# Designing a minibinder against an NlpC/P60 family peptidase

The target was a gene transfer agent NlpC/P60 family peptidase from Hyphomicrobiales.

Target sequence: MPQPDAIVQCARGWLGTPYHHQGSVRGAGCDCLGLIRGVWRALYGPEPEAMPPYSRDWGNATGSETLIAAACRHLVPLGSVSDALAGDVLVFRMRDKGVAKHAGILADGDHMIHAQEGLGVVEVPLGVWWRRRAVAAFRFPDDK

Starting binder: DDYERRYRADLYFYPFKGKTYMIAVFKDGSFKVLPNPDEDYVSDEDIEKVRKILSNSDLKEIFQ

Modelled complex:
């Protein structure tokens, strides 16, 4: 079973990684999914499925919840966002009419580690603005 | 743990010309101006104007 602080420590190893669309190379470039994929590889090895190429507006153009669907296939859904603890993945809907297309890893002290365009991988407070937009939470599974 | 703190930022929101901008402020006093995803469109010109205003300001006074 991956320990929450091992997950958080792994994610913190990505801090300062520049933002690159579809990237998942620690220190060189990643997007929000690329961070989570990198943590997955550190925990379990090879990723469970190849990521098809995706545009910056992926999911929004079709109304499809592709991020949540992939998370449901490979992570353990939690009953509510309020059940999330350090090491868990939060998924966000950034606009009320859009699909969920942003994600981060909850850290201790009510902070989140995530890759944001314009910032790269940073650790930020999980304040009211983020909590209002959180729509799902997931946990890394015990074993693969 | 000081390395991790270099990439921790506080988040603030700054209104400008009827839109809201997200401001990440790092411990070294540097900051970044980002579009607020709640806004449909923000121009690079307006982002730069906000950045210029904030670079000439005392951020502690603005974001109390």

All structures and outcomes here were computed rather than measured, and real binding may differ.

## Trial 1

The way I see it, aspartate in place of Tyr3 with proline in place of Phe13 was a large predicted loss for binding. The binder's Tyr3 had grazed target Leu15, and Phe13, in the first strand, had rested on target Trp129. The variant could not be placed reliably on the target. Proline lacks a backbone NH and may have disrupted the strand, though this trial did not separate the mutations.

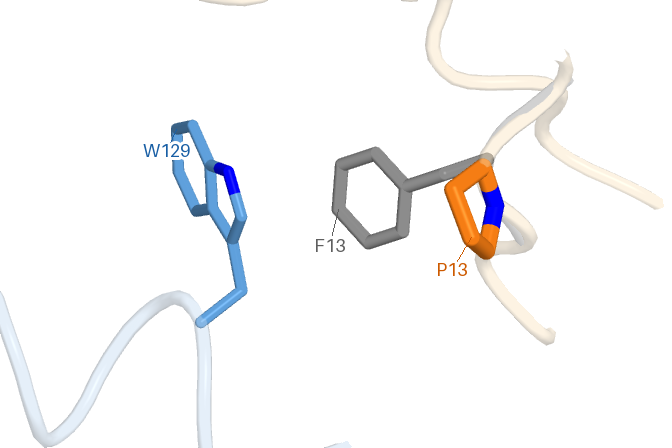
Proline (orange) in place of Phe13 (gray) beside target Trp129 (blue), with the variant laid onto the earlier design's pose. Dashes in these pictures mark polar contacts in a single prediction; the text follows the consensus of the predictions, so the two can differ.

## Trial 2

Against the parent, the best design so far, glutamine in place of Asp40 was predicted to leave binding about unchanged. The neutral amide gave up this loop residue's salt bridge to target Arg95, and neighbouring backbone hydrogen bonds to that arginine also went. The binder's Asn36 gained contact with target Trp129, perhaps compensating. The parent was kept.

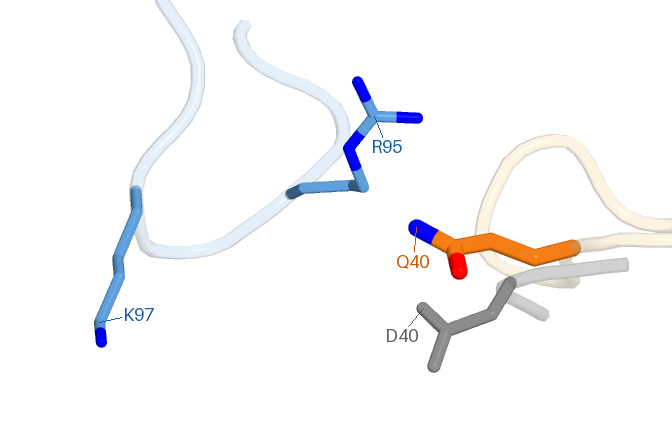
Glutamine in place of Asp40, near target Arg95 and Lys97.

## Trial 3

Swapped into the parent, tyrosine in place of Ala24 boosted predicted binding. From the second strand, alanine had reached only target Leu119. Tyrosine also packed against target Gln116 and Val124 and hydrogen-bonded to Gln116, so the ring probably filled space that a methyl group had left empty. This variant became the parent.

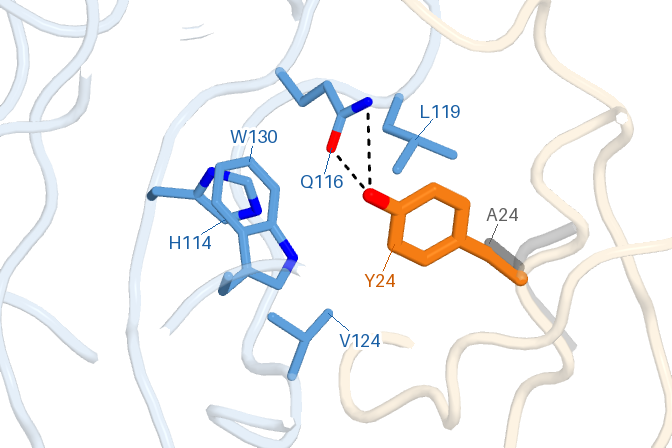
Tyrosine in place of Ala24, among target His114, Gln116, Leu119, Val124 and Trp130.

## Trial 4

Carrying tyrosine in place of Leu11 and arginine in place of Lys32, the binder was predicted to bind better than the parent. In the first strand, Leu11 had only brushed target Trp130. Tyrosine lay against target Val124, Pro125 and Trp130 and hydrogen-bonded to the backbone of Pro125 and Leu126. In the third strand, arginine kept lysine's contact with target Leu119 and added a hydrogen bond to the backbone of target Gly118. Either could have helped, and both were carried forward.

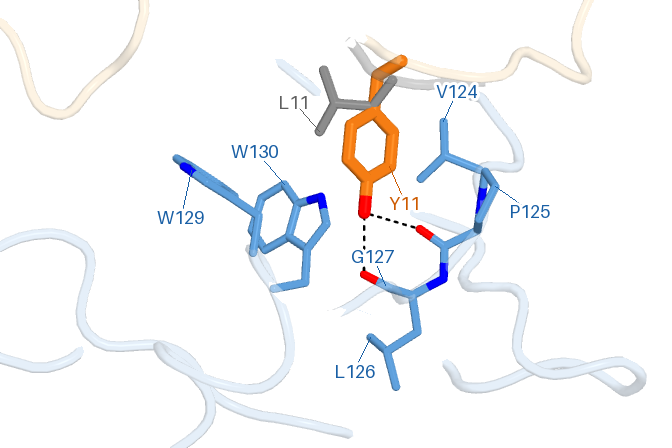
Tyrosine in place of Leu11, beside target Val124 to Gly127, Trp129 and Trp130.

## Trial 5

With tyrosine in place of Glu4 and leucine in place of Tyr11, predicted binding was comparable to the parent's. Leucine surrendered Tyr11's hydrogen bonds and most of its packing. In the first helix, where glutamate had made no lasting contact, Tyr4 settled against target Arg12 and Leu15. One mutation may have offset the other, and neither was kept.

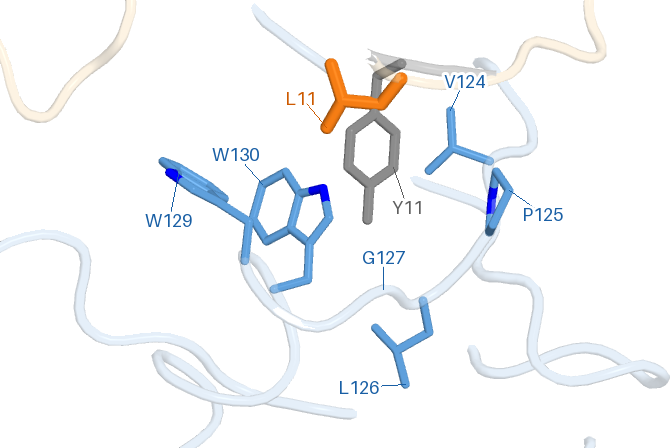
Leucine in place of Tyr11, beside target Val124 to Gly127, Trp129 and Trp130.

## Trial 6

As I read it, arginine in place of Ala9 was a large loss for predicted binding. The alanine, in the first strand, had paired backbone to backbone with target Glu123, and the variant had no dependable pose. Such pairing holds two chains close together, so there was probably no room for a long, charged side chain. Alanine stayed.

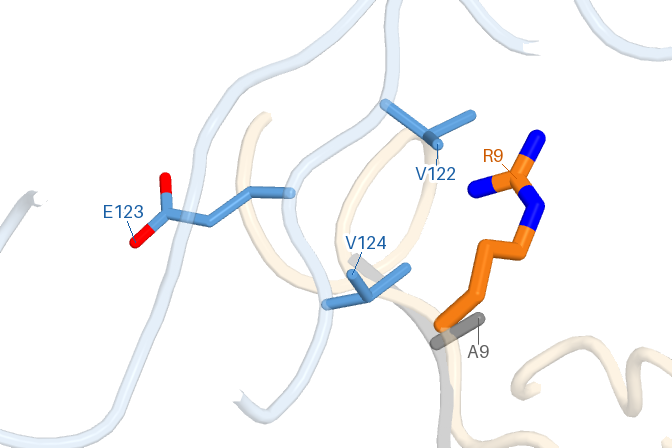
Arginine in place of Ala9, opposite target Val122, Glu123 and Val124.

## Trial 7

Against the parent, valine in place of Tyr11 with leucine in place of Met22 was predicted to make a much poorer binder. Short, branched valine reached only target Val124, losing the hydrogen bonds and the packing on Pro125 and Trp130. In the second strand, Leu22 met target Trp129 as methionine had. The contacts pointed toward position 11, without clearing position 22. Both mutations were dropped.

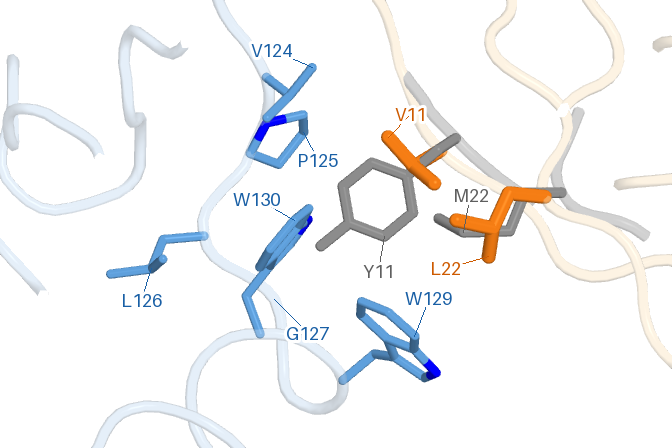
Valine in place of Tyr11 and leucine in place of Met22, near target Val124, Pro125, Trp129 and Trp130.

## Trial 8

Introduced into the parent, tyrosine in place of Arg8 and leucine in place of Ile47 hardly altered predicted binding. The binder's loop residue Arg8 had formed a salt bridge with target Glu123 while sitting near the like charge of target Arg12. Tyrosine kept the packing on Glu123 and removed both attraction and repulsion, perhaps an even trade. Position 47, in the second helix, made no stable target contact either way. The parent stood.

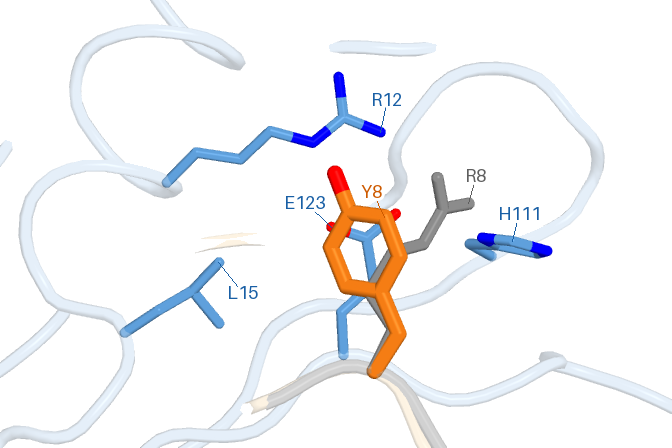
Tyrosine in place of Arg8, near target Arg12, Leu15, His111 and Glu123.

## Trial 9

Carrying leucine in place of Arg8 and methionine in place of Tyr11, the binder was expected to bind much like the parent. Leu8 still lay against target Glu123. Methionine lost tyrosine's hydrogen bonds but reached target Trp129 and Trp130, while the binder's Tyr24 gained hydrogen bonds to target His114 and Gln116. A flexible, greasy chain may have been an adequate substitute here. Neither mutation was adopted.

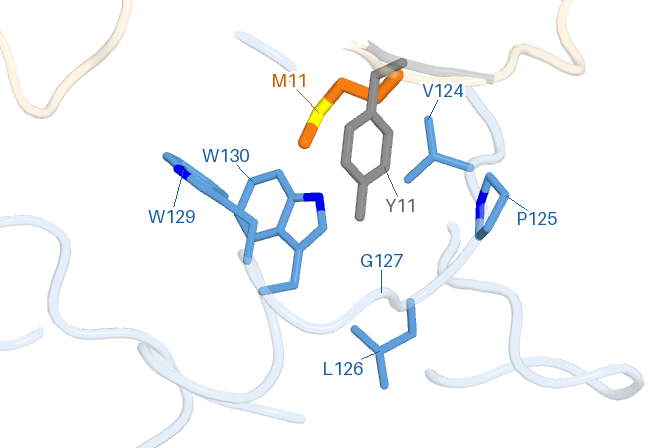
Methionine in place of Tyr11, beside target Val124 to Gly127, Trp129 and Trp130.

## Trial 10

With methionine in place of Arg32 and isoleucine in place of Leu34, predicted binding was far poorer. Both third-strand residues had gripped the target loop around Gly118 and Leu119, and their replacements only skimmed it. Methionine could not supply arginine's hydrogen bond, and isoleucine's branch near the backbone may have fitted badly. The binder's Pro37 and Asp40 also lost their bonds to target Arg95. The pair was discarded.

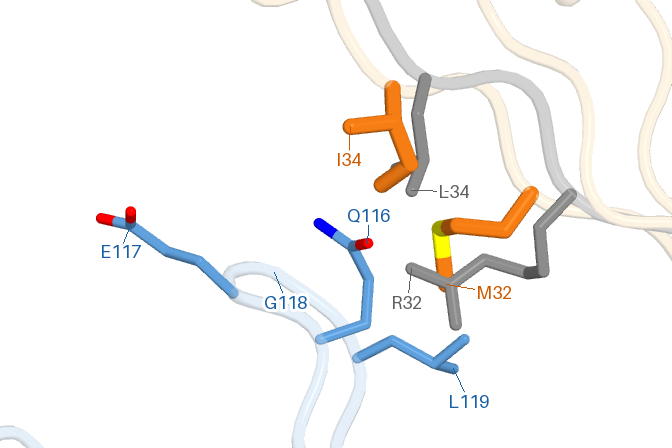
Methionine in place of Arg32 and isoleucine in place of Leu34, against target Gln116 to Leu119.

## Trial 11

To my eye, tyrosine in place of Arg8 with leucine in place of Tyr11 was a predicted loss for binding. Tyr8 hydrogen-bonded to target Arg12 and Glu123 and packed against Leu15, but Leu11 made only glancing contact with target Trp130. Since Tyr8 had been tolerated in trial 8, losing Tyr11 seemed the likelier cause. The parent was retained.

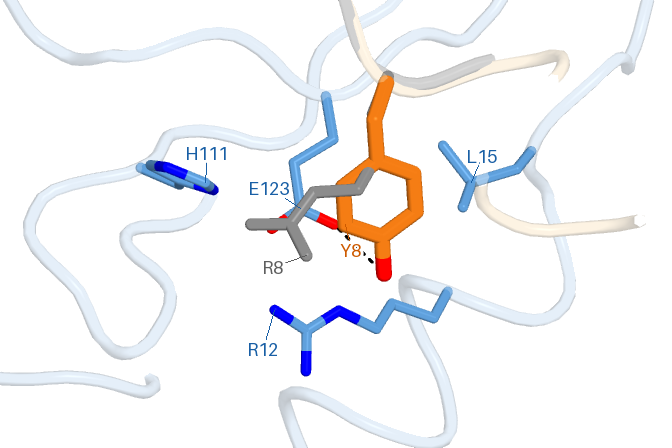
Tyrosine in place of Arg8, with target Arg12, Leu15, His111 and Glu123.

## Trial 12

Against the parent, aspartate in place of Tyr3 with isoleucine in place of Phe13 was predicted to make a better binder. Asp3 gave up a faint contact with target Leu15, and Ile13 packed on target Trp129 as phenylalanine had. The binder's Tyr11 spread onto target Leu126 and Trp129, though it lost its hydrogen bond to Pro125. Isoleucine suits strands, and its smaller size may have made room for this neighbour. Both mutations entered the parent, which also suggested that proline had been the trouble in trial 1.

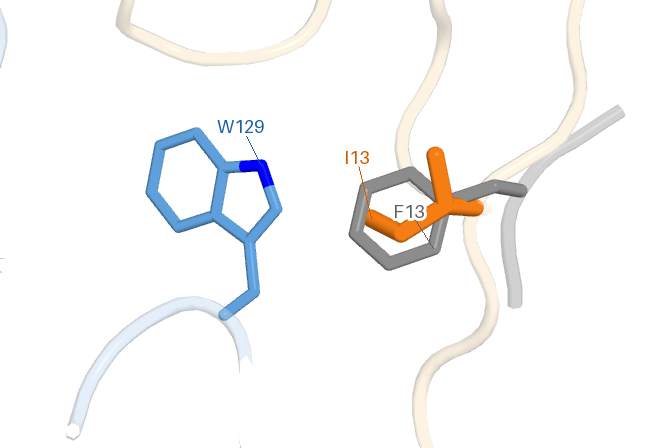
Isoleucine in place of Phe13, against target Trp129.

## Trial 13

Swapped into the parent, leucine in place of Tyr11 and phenylalanine in place of Ile13 impaired predicted binding. Phe13 still met target Trp129, but Leu11 retained only a light touch on Trp130. The binder's Asn36 and Asp38 also stopped packing on target Trp129, and Pro37 left Trp130. Thinner coverage of these tryptophans was a plausible cause, and neither reversion was kept.

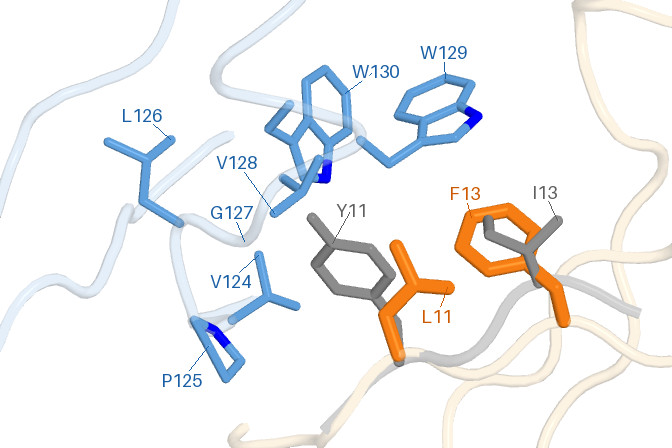
Leucine in place of Tyr11 and phenylalanine in place of Ile13, beside target Val124 to Trp130.

## Trial 14

Carrying tyrosine in place of Glu4 and glycine in place of Asn36, the binder was predicted to bind worse than the parent. Tyr4 added a hydrogen bond to target Arg12 and packing on Arg12, Leu15 and Glu123. Glycine, with no side chain, lost the contact with target Trp129 and may have loosened the binder's loop. The extra contacts did not rescue the pair, which was dropped.

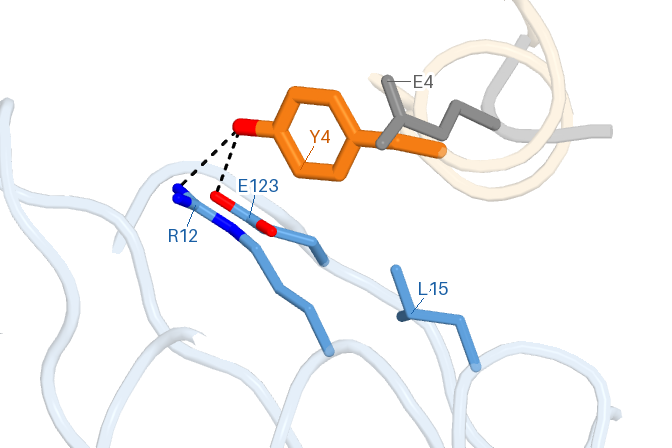
Tyrosine in place of Glu4, near target Arg12, Leu15 and Glu123.

## Trial 15

With tyrosine in place of Glu4 and leucine in place of Tyr11, binding was expected to be far poorer. Tyr4 again lay on target Arg12 and Leu15. Leu11 reached target Trp129 and Trp130 but lost Val124, Pro125 and Leu126, and the binder's Asn36 and Pro37 each lost a tryptophan contact. The same pair had been neutral in trial 5, so Tyr11 had probably become more valuable alongside Asp3 and Ile13. The parent stayed.

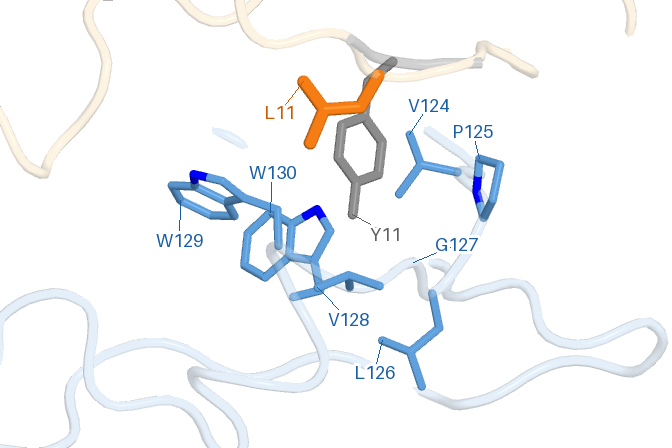
Leucine in place of Tyr11, beside target Val124 to Trp130.

## Trial 16

The way I see it, tyrosine in place of Arg8 with isoleucine in place of Asn36 was a loss for predicted binding. Tyr8 traded the salt bridge to target Glu123 for a hydrogen bond and reached target Leu15. Ile36 still touched target Trp129, but the binder's Pro37 and Asp38 no longer did. Asparagine may have supported a loop shape that neither isoleucine nor glycine preserved, although it was never replaced alone. Neither mutation was kept.

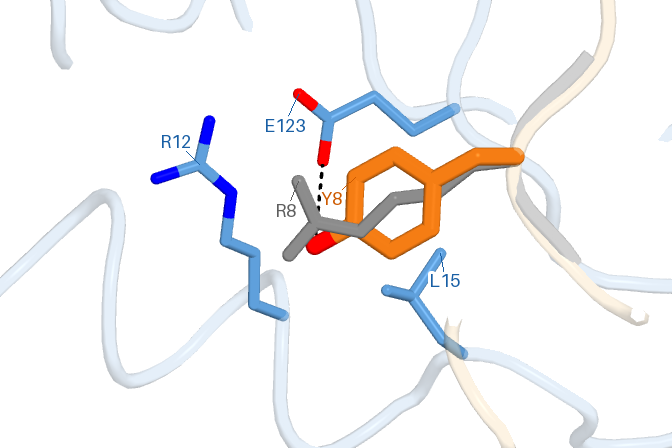
Tyrosine in place of Arg8, near target Arg12, Leu15 and Glu123.

## What the target wants from a binder

The best design came from trial 12 and carried Asp3, Tyr11, Ile13, Tyr24 and Arg32. It had a confidently modelled interface and was predicted to bind far better than the start.

Final binder: DDDERRYRADYYIYPFKGKTYMIYVFKDGSFRVLPNPDEDYVSDEDIEKVRKILSNSDLKEIFQ

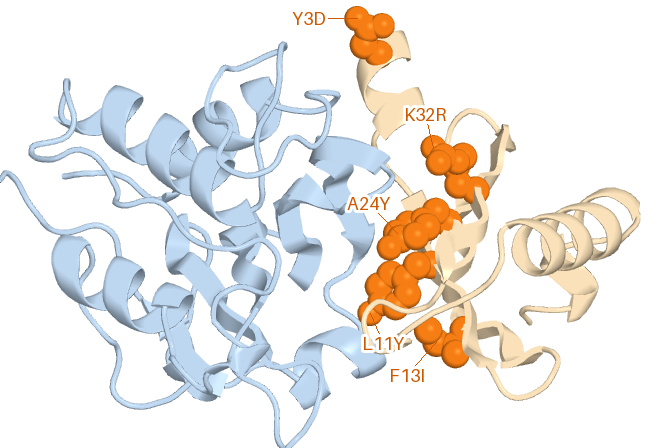
The final complex, with the target pale blue, the binder pale orange and the side chains that differ from the start as orange spheres.

The predictions favored backbone pairing of the binder's Tyr7 and Ala9 with target Glu123, with alanine rather than arginine at position 9. They also favored broad coverage of target Val124 to Trp130, using tyrosine at binder position 11, isoleucine at 13, methionine at 22 and a loop containing Asn36 and Pro37. Around target Leu119, they favored the binder's aromatic Tyr24 and Phe26, hydrogen-bonding Arg32 and hydrophobic Leu34.

The binder's Asp38 and Asp40 complemented target Arg133 and Arg95, although the Asp40 salt bridge and the charge at binder position 8 appeared dispensable. Mostly on the evidence of paired mutations, the predictions argued against proline at 13, valine or leucine at 11, glycine or isoleucine at 36, and methionine at 32 together with isoleucine at 34.